How does a small helical protein hold on to a surface that mixes greasy side chains with polar ones? This site offers phenylalanine, methionine, leucine and tyrosine alongside glutamines, an arginine and exposed backbone. A binder has to cover the nonpolar groups without leaving polar ones stranded. The target is a PTS EIIB type-3 domain-containing protein from Bacillota, and the binder is a 76-residue minibinder. Nothing here was measured: every structure and outcome comes from a model that predicts structures.

Target sequence: MLNIVLLCQFGASTGMLAERIKTAAAKRGEEAIVNAYSFSRIRDVIDGADVILLGPQIRFQKAALEKEYADKGVPFTVIDTQAYGMLNGDRIYSDAKARIEEYNKG

Starting binder sequence: SEEEEIREIRREVEGFARELDRLGDELGAEPAHEIARHARRVIRERSPRMTVRENRLFLNPIRFRAEIHRDIKAQQ

Structure prediction before any mutation:
Amino acid sequence: MLNIVLLCQFGASTGMLAERIKTAAAKRGEEAIVNAYSFSRIRDVIDGADVILLGPQIRFQKAALEKEYADKGVPFTVIDTQAYGMLNGDRIYSDAKARIEEYNKG
Amino acid sequence: SEEEEIREIRREVEGFARELDRLGDELGAEPAHEIARHARRVIRERSPRMTVRENRLFLNPIRFRAEIHRDIKAQQ
């Protein structure tokens, strides 16, 4: 069961997107934990995450976050802007899995 | 004043909600309508008990999503 953490600039405003991602996992016969948090909560939530998804408005913070939390062993990726706007949970879930697979290959 | 700022923010959110409904119709995009309904619900049910800062934090993602749909339409 994957633990997917969404970070955005403005907190729990992404509940609709989190539900769409959970639905995408279920359609594939998988179960995912998906929770959205304000970017400021990253230290509290990263230890249990399999992947960190960054909202597109904070995309430029990816490199700094990856450096700061490098010792946690958790991959980061930025949510596709059109998928974010269109609530495309299937695209986002697929991208999240691809990032995890890429990361695990080293 | 804070009251005036909140009224302006609420007006802006409603403007974006109307734009999302219009773009949803033009694009055939039900998510735009879903976002508009959510925005109006928050304005009606939660915004009156929210601070200026909380209202502004709510406005930003709604504006951003309206801009995304606008950009998608412009590509057609």

The binder's second helix faces target Met16, Arg20, Met86 and Leu87. Its third helix runs from target Phe10, past Pro56 and Gln57, to the stretch from Thr81 to Met86. Each mutant is made from the best design so far and compared with it.

What happens with Pro31→Gln in the binder's second helix and Leu57→Pro in its third?

Result: Predicted binding is greatly reduced. Originally Pro31 rests against target Met86 and Leu87, and Leu57 against target Phe10. The mutant cannot be placed reliably, so its contacts are unknown. A proline may disturb the third helix, but the two mutations cannot be judged separately.

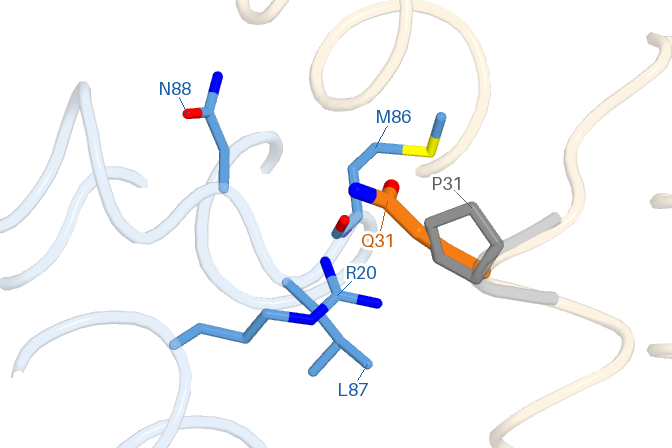
Pro31→Gln near target Met86 and Leu87, with the mutant overlaid on the earlier pose; the old side chain is gray, the new one orange and target residues blue. Each close-up shows one of several predicted models, with close polar atoms joined by dashes; only those that persist from model to model count as bonds in the text.

What about Leu57→Phe on its own?

Result: This mutant is a poorer predicted binder. Both side chains touch target Phe10, so the ring adds no new partner. Pairing two aromatics can be favorable, but flexible leucine may fit this spot more easily.

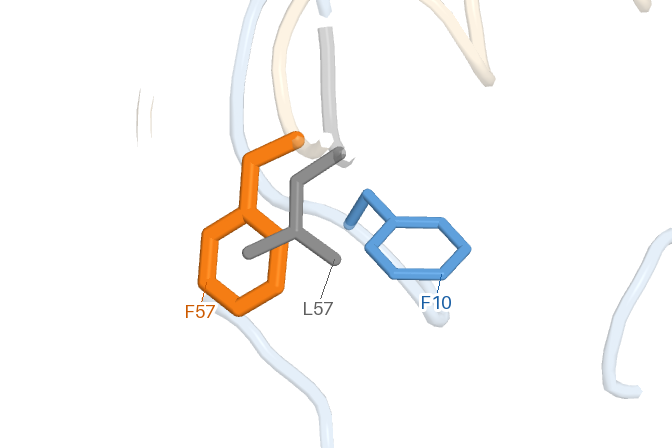
Leu57→Phe beside target Phe10.

How does His69→Trp, farther along the third helix, fare?

Result: It is inferior by the score. Tryptophan keeps histidine's contacts with target Gly85 and Met86 and adds a hydrogen bond to the Gly85 backbone. The contacts do not explain the decline, and the starting design remains the best design so far.

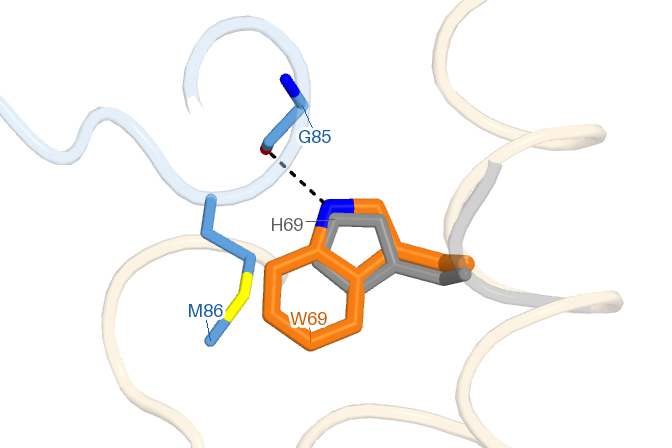
His69→Trp beside target Gly85 and Met86.

What if the third helix takes Asn60→Leu and Phe64→Glu together?

Result: Predicted binding falls sharply. Leu60 touches target Phe10, as asparagine does. Phe64 lies against target Pro56, Gln57 and Tyr84, whereas Glu64 touches Gln57 and hydrogen bonds to Ser13 and Tyr84. The binder shifts, making some new contacts but losing others, including its Leu57 against target Phe10. Putting a charge where a ring sat is a plausible cause, though neither mutation is isolated.

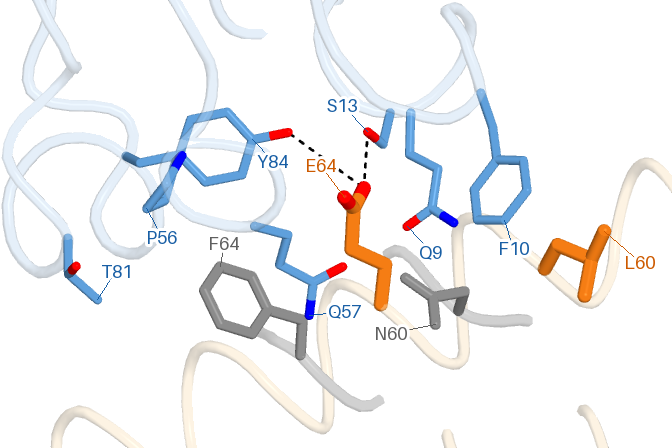
Phe64→Glu and Asn60→Leu, with target Phe10, Ser13, Pro56, Gln57 and Tyr84.

What does Pro61→Glu do in the third helix?

Result: Predicted binding is improved, and this becomes the best design so far. Proline touches target Ser13, while glutamate lies against target Tyr84 and hydrogen bonds to it and to Gln57. Binder Glu54 also comes to meet target Phe10. The gain may come from the polar contacts, from relieving the helix of a proline, or both. Glu61 is carried forward.

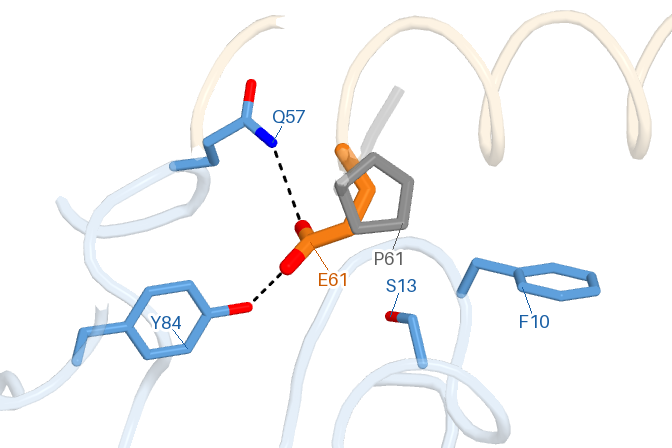
Pro61→Glu among target Ser13, Gln57 and Tyr84.

Does Ile72→Met, toward the end of that helix, make a difference?

Result: The mutant is about level by the score and is not kept. Methionine covers target Gln82 and Met86 just as isoleucine does, suggesting that either nonpolar shape serves. The bond from binder Glu61 to target Gln57 disappears at no evident cost.

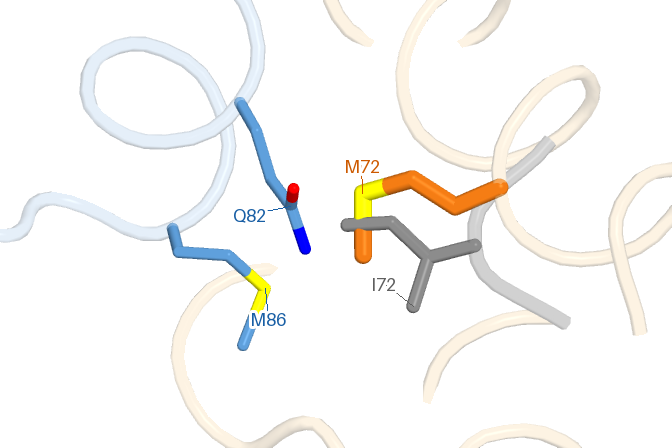
Ile72→Met beside target Gln82 and Met86.

What follows from Pro31→His and Glu34→Lys, both in the second helix?

Result: The mutant is a far poorer predicted binder. His31 keeps proline's contact with target Met86 but loses Leu87. Glu34 touches target Met16 and Leu87 and forms a salt bridge with Arg20, whereas Lys34 brings a positive charge close to that arginine. Repulsion is a likely contributor, although His31 may share the blame.

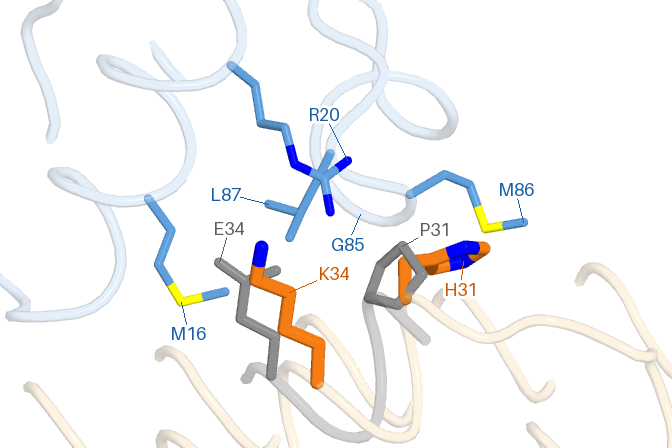
Pro31→His and Glu34→Lys, with target Met16, Arg20, Met86 and Leu87.

How does Phe64→Tyr, which adds a single hydroxyl, compare?

Result: Predicted binding is essentially unchanged, so phenylalanine stays. Tyrosine meets the same target residues, Pro56, Gln57 and Tyr84, while binder Glu61 again loses its bond to Gln57. The ring seems to be what matters, with the hydroxyl merely tolerated.

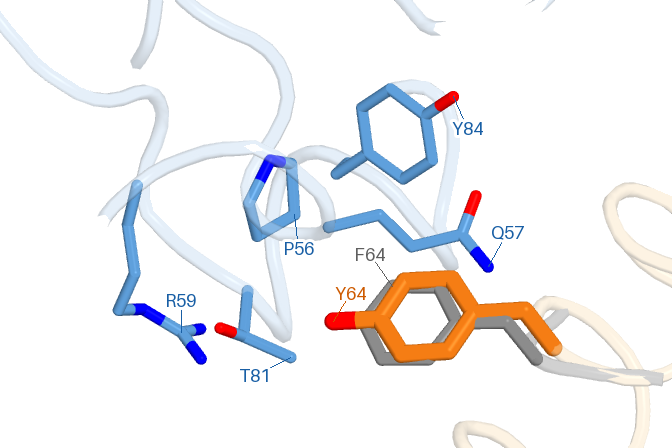
Phe64→Tyr among target Pro56, Gln57 and Tyr84.

What comes of pairing Phe58→Asn with Glu61→Val in the third helix?

Result: The mutant is neither superior nor inferior by the score, and is set aside. Asn58 retains phenylalanine's contact with target Phe10 but not Ser13. Val61 touches Ser13 and gives up glutamate's bonds to Gln57 and Tyr84. Meanwhile, the backbone of binder Asn60 bonds to target Gln57, and binder Arg65 moves its hydrogen bond from the target's Tyr84 backbone to that of Ser13. These adjustments may compensate; glutamate's particular bonds appear dispensable.

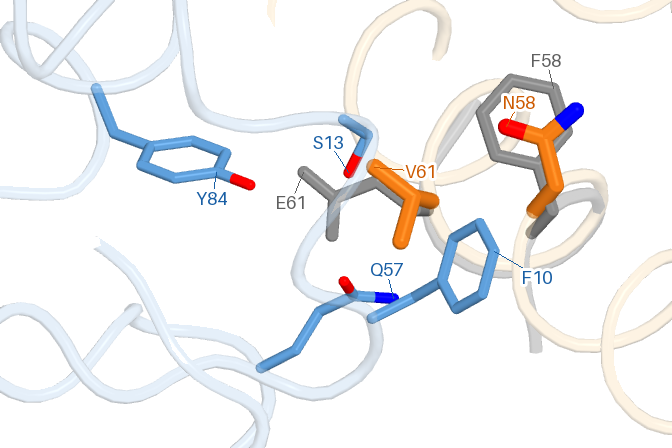
Glu61→Val and Phe58→Asn, with target Phe10, Ser13, Gln57 and Tyr84.

What is the effect of Arg46→Phe in the second helix?

Result: There is no appreciable change in predicted binding. Arginine only grazes target Phe10 and Ala12, and phenylalanine finds no lasting partner, probably because the position lies at the rim. Binder Glu61 loses its bond to target Gln57 here too. Arg46 stays.

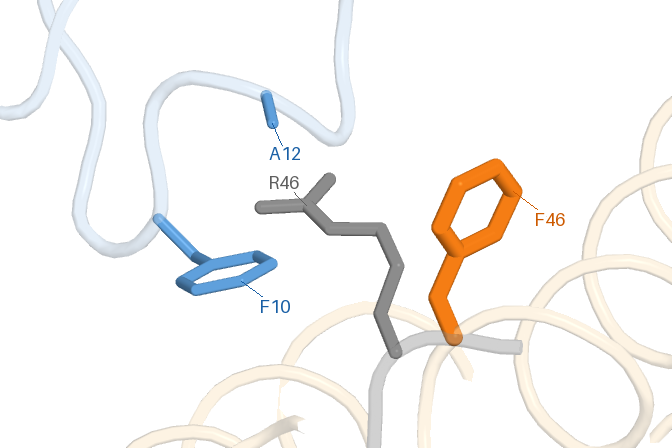
Arg46→Phe near target Phe10 and Ala12.

And Ile35→Trp in the second helix, with Ile68→Leu in the third?

Result: This pair is far inferior by the score. Trp35 adds target Ser13 to isoleucine's contacts with Met16 and Leu87, while Leu68 keeps target Thr81 but loses Gly85. Binder Glu34 parts from target Met16, and binder Glu61 loses its Gln57 bond and its nonpolar contact with Tyr84. The bulky indole may crowd the interface, or leucine may fit less closely; this mutant cannot tell us which.

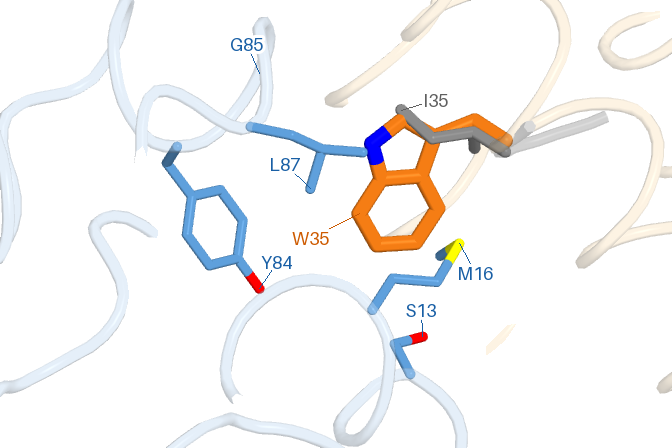
Ile35→Trp among target Ser13, Met16 and Leu87.

What about an aliphatic side chain at position 46, with Arg46→Leu?

Result: Predicted binding stays about where it was, and the mutation is dropped. Leucine makes no persistent contact in place of arginine's glancing ones with target Phe10 and Ala12. A nonpolar group presumably gains little when it has nothing to bury against.

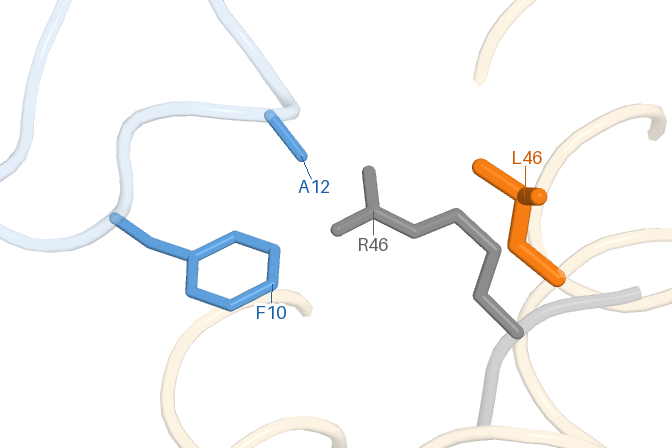
Arg46→Leu near target Phe10 and Ala12.

Does reversing a charge in the third helix, with Glu54→Lys, matter?

Result: The mutant is a comparable predicted binder and is not retained. Glutamate rests against target Phe10, which lysine only brushes. Unlike position 34, this one has no charged partner on the target, which may explain the tolerance.

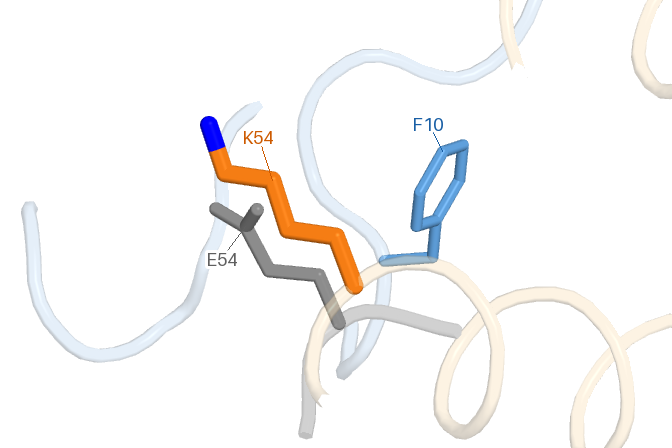
Glu54→Lys beside target Phe10.

What happens when Arg46→Phe is joined by Ile72→Pro?

Result: Predicted binding is much reduced. Phe46 again has no stable contact, and Pro72 keeps target Met86 but loses Gln82. Since Arg46→Phe alone is neutral, proline is the likely cause. It has less reach than isoleucine or methionine and cannot donate a helical backbone hydrogen bond.

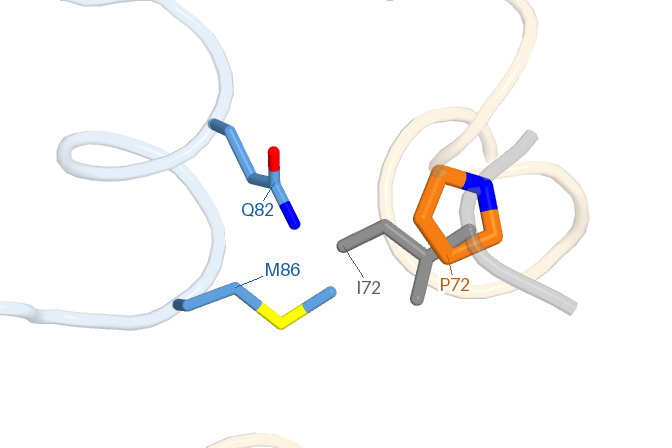
Ile72→Pro beside target Gln82 and Met86.

How do Glu61→Arg and Ile72→Ala fare together?

Result: They give a much poorer predicted binder. The mutations replace the glutamate that bonds to target Gln57 and Tyr84 and shorten the side chain covering Gln82 and Met86. No dependable binding position emerges, so there are no new contacts to read, and either mutation could be responsible.

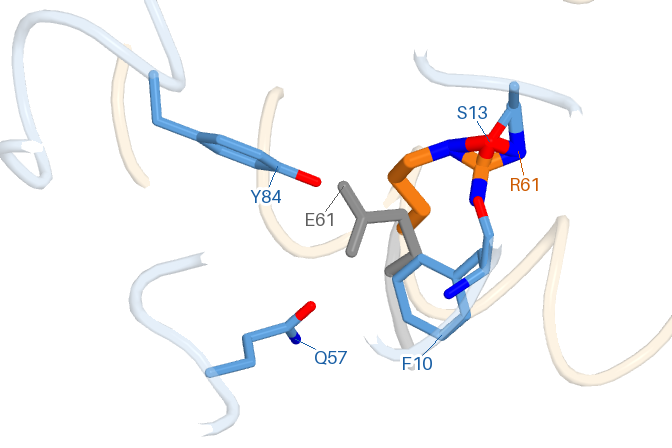
Glu61→Arg, with target Phe10, Ser13, Gln57 and Tyr84.

What if Glu61→Arg is combined with Phe64→His instead?

Result: By the score, this mutant is also far inferior. Both original residues meet target Gln57 and Tyr84, and with them replaced the model cannot settle on a placement. The shared Arg61 is suspect, perhaps for its length or charge, but it is never tested alone. Histidine may also be too small and polar to stand in for phenylalanine.

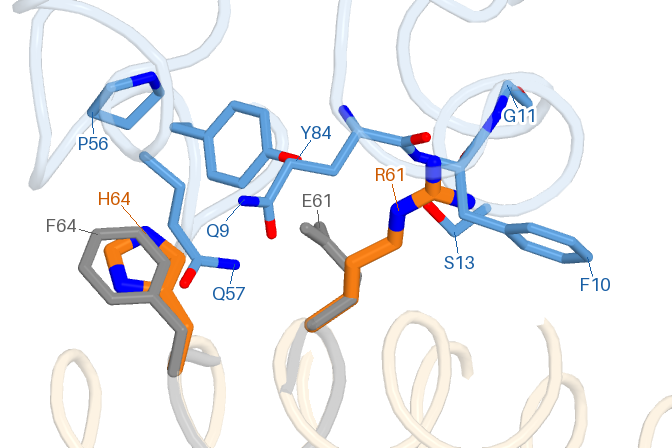
Phe64→His and Glu61→Arg near target Pro56, Gln57 and Tyr84, with the mutant overlaid on the earlier pose.

What do Arg65→Ile and His69→Trp, a turn apart in the third helix, do?

Result: The mutant is superior by the score, and both mutations are kept. Ile65 stays against target Tyr84 but gives up arginine's bond to its backbone. Trp69 touches target Gly85 and Met86 and bonds to the Gly85 backbone, as His69 already does in the Glu61 design. Binder His38 and Phe58 gain contacts with target Ala12, and the Asn60 backbone bonds to target Gln57. Binder Pro31 loses target Leu87, and Glu61 loses its bonds to Gln57 and Tyr84. Because His69→Trp is unfavorable in the starting design, its effect may depend on its neighbors, or Ile65 may supply the gain.

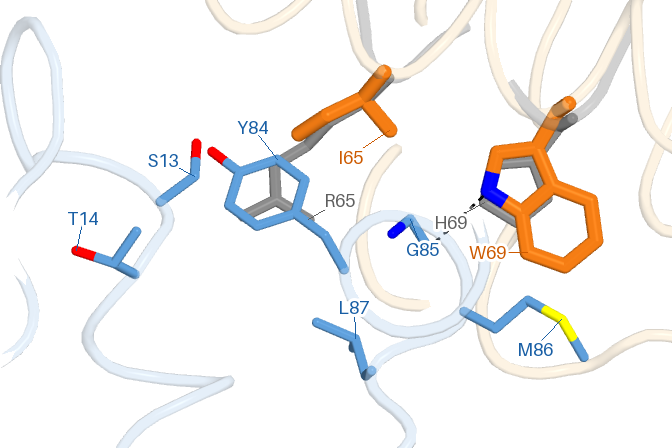
Arg65→Ile and His69→Trp beside target Tyr84, Gly85 and Met86.

The best design overall carries Pro61→Glu, Arg65→Ile and His69→Trp. It is a far better predicted binder than the start, with a confidently modelled interface in which Glu61 now bonds to the target backbone at Ala12 and Ser13.

Final binder sequence: SEEEEIREIRREVEGFARELDRLGDELGAEPAHEIARHARRVIRERSPRMTVRENRLFLNEIRFIAEIWRDIKAQQ

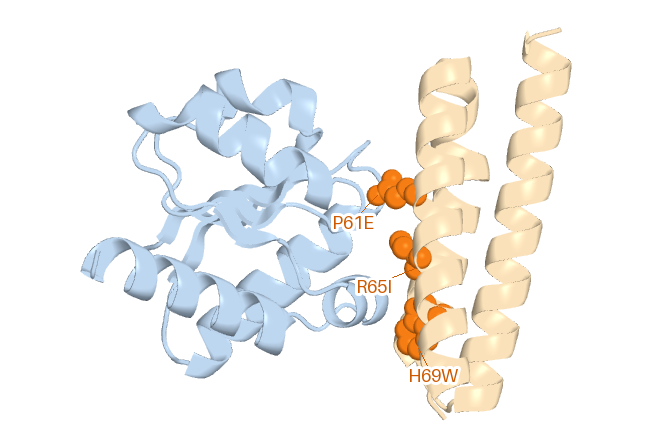
The final complex, with the target pale blue, the binder pale orange and side chains that differ from the start as orange spheres.

So what does this target want? The predictions favor a largely nonpolar face on the binder's third helix: leucine at 57 against target Phe10, phenylalanine or tyrosine at 64 against Pro56, Gln57 and Tyr84, and isoleucine or methionine at 72 over Gln82 and Met86. They favor glutamate over proline at 61, although valine does as well alongside Asn58. Ile65 and Trp69 are favored as a pair, in the presence of Glu61, covering target Tyr84 through Met86. The best design also keeps Ile68 against target Thr81 and Gly85, Pro31 and Ile35 against Met86 and Leu87, and an acid at 34 opposite Arg20. Binder positions 46 and 54 are indifferent to the substitutions tried.

The predictions disfavor phenylalanine at 57 and proline at 72. With less certainty, because these mutations come only in pairs, they also argue against proline at 57, glutamine or histidine at 31, lysine at 34, arginine at 61, glutamate or histidine at 64, alanine at 72, and Trp35 combined with Leu68.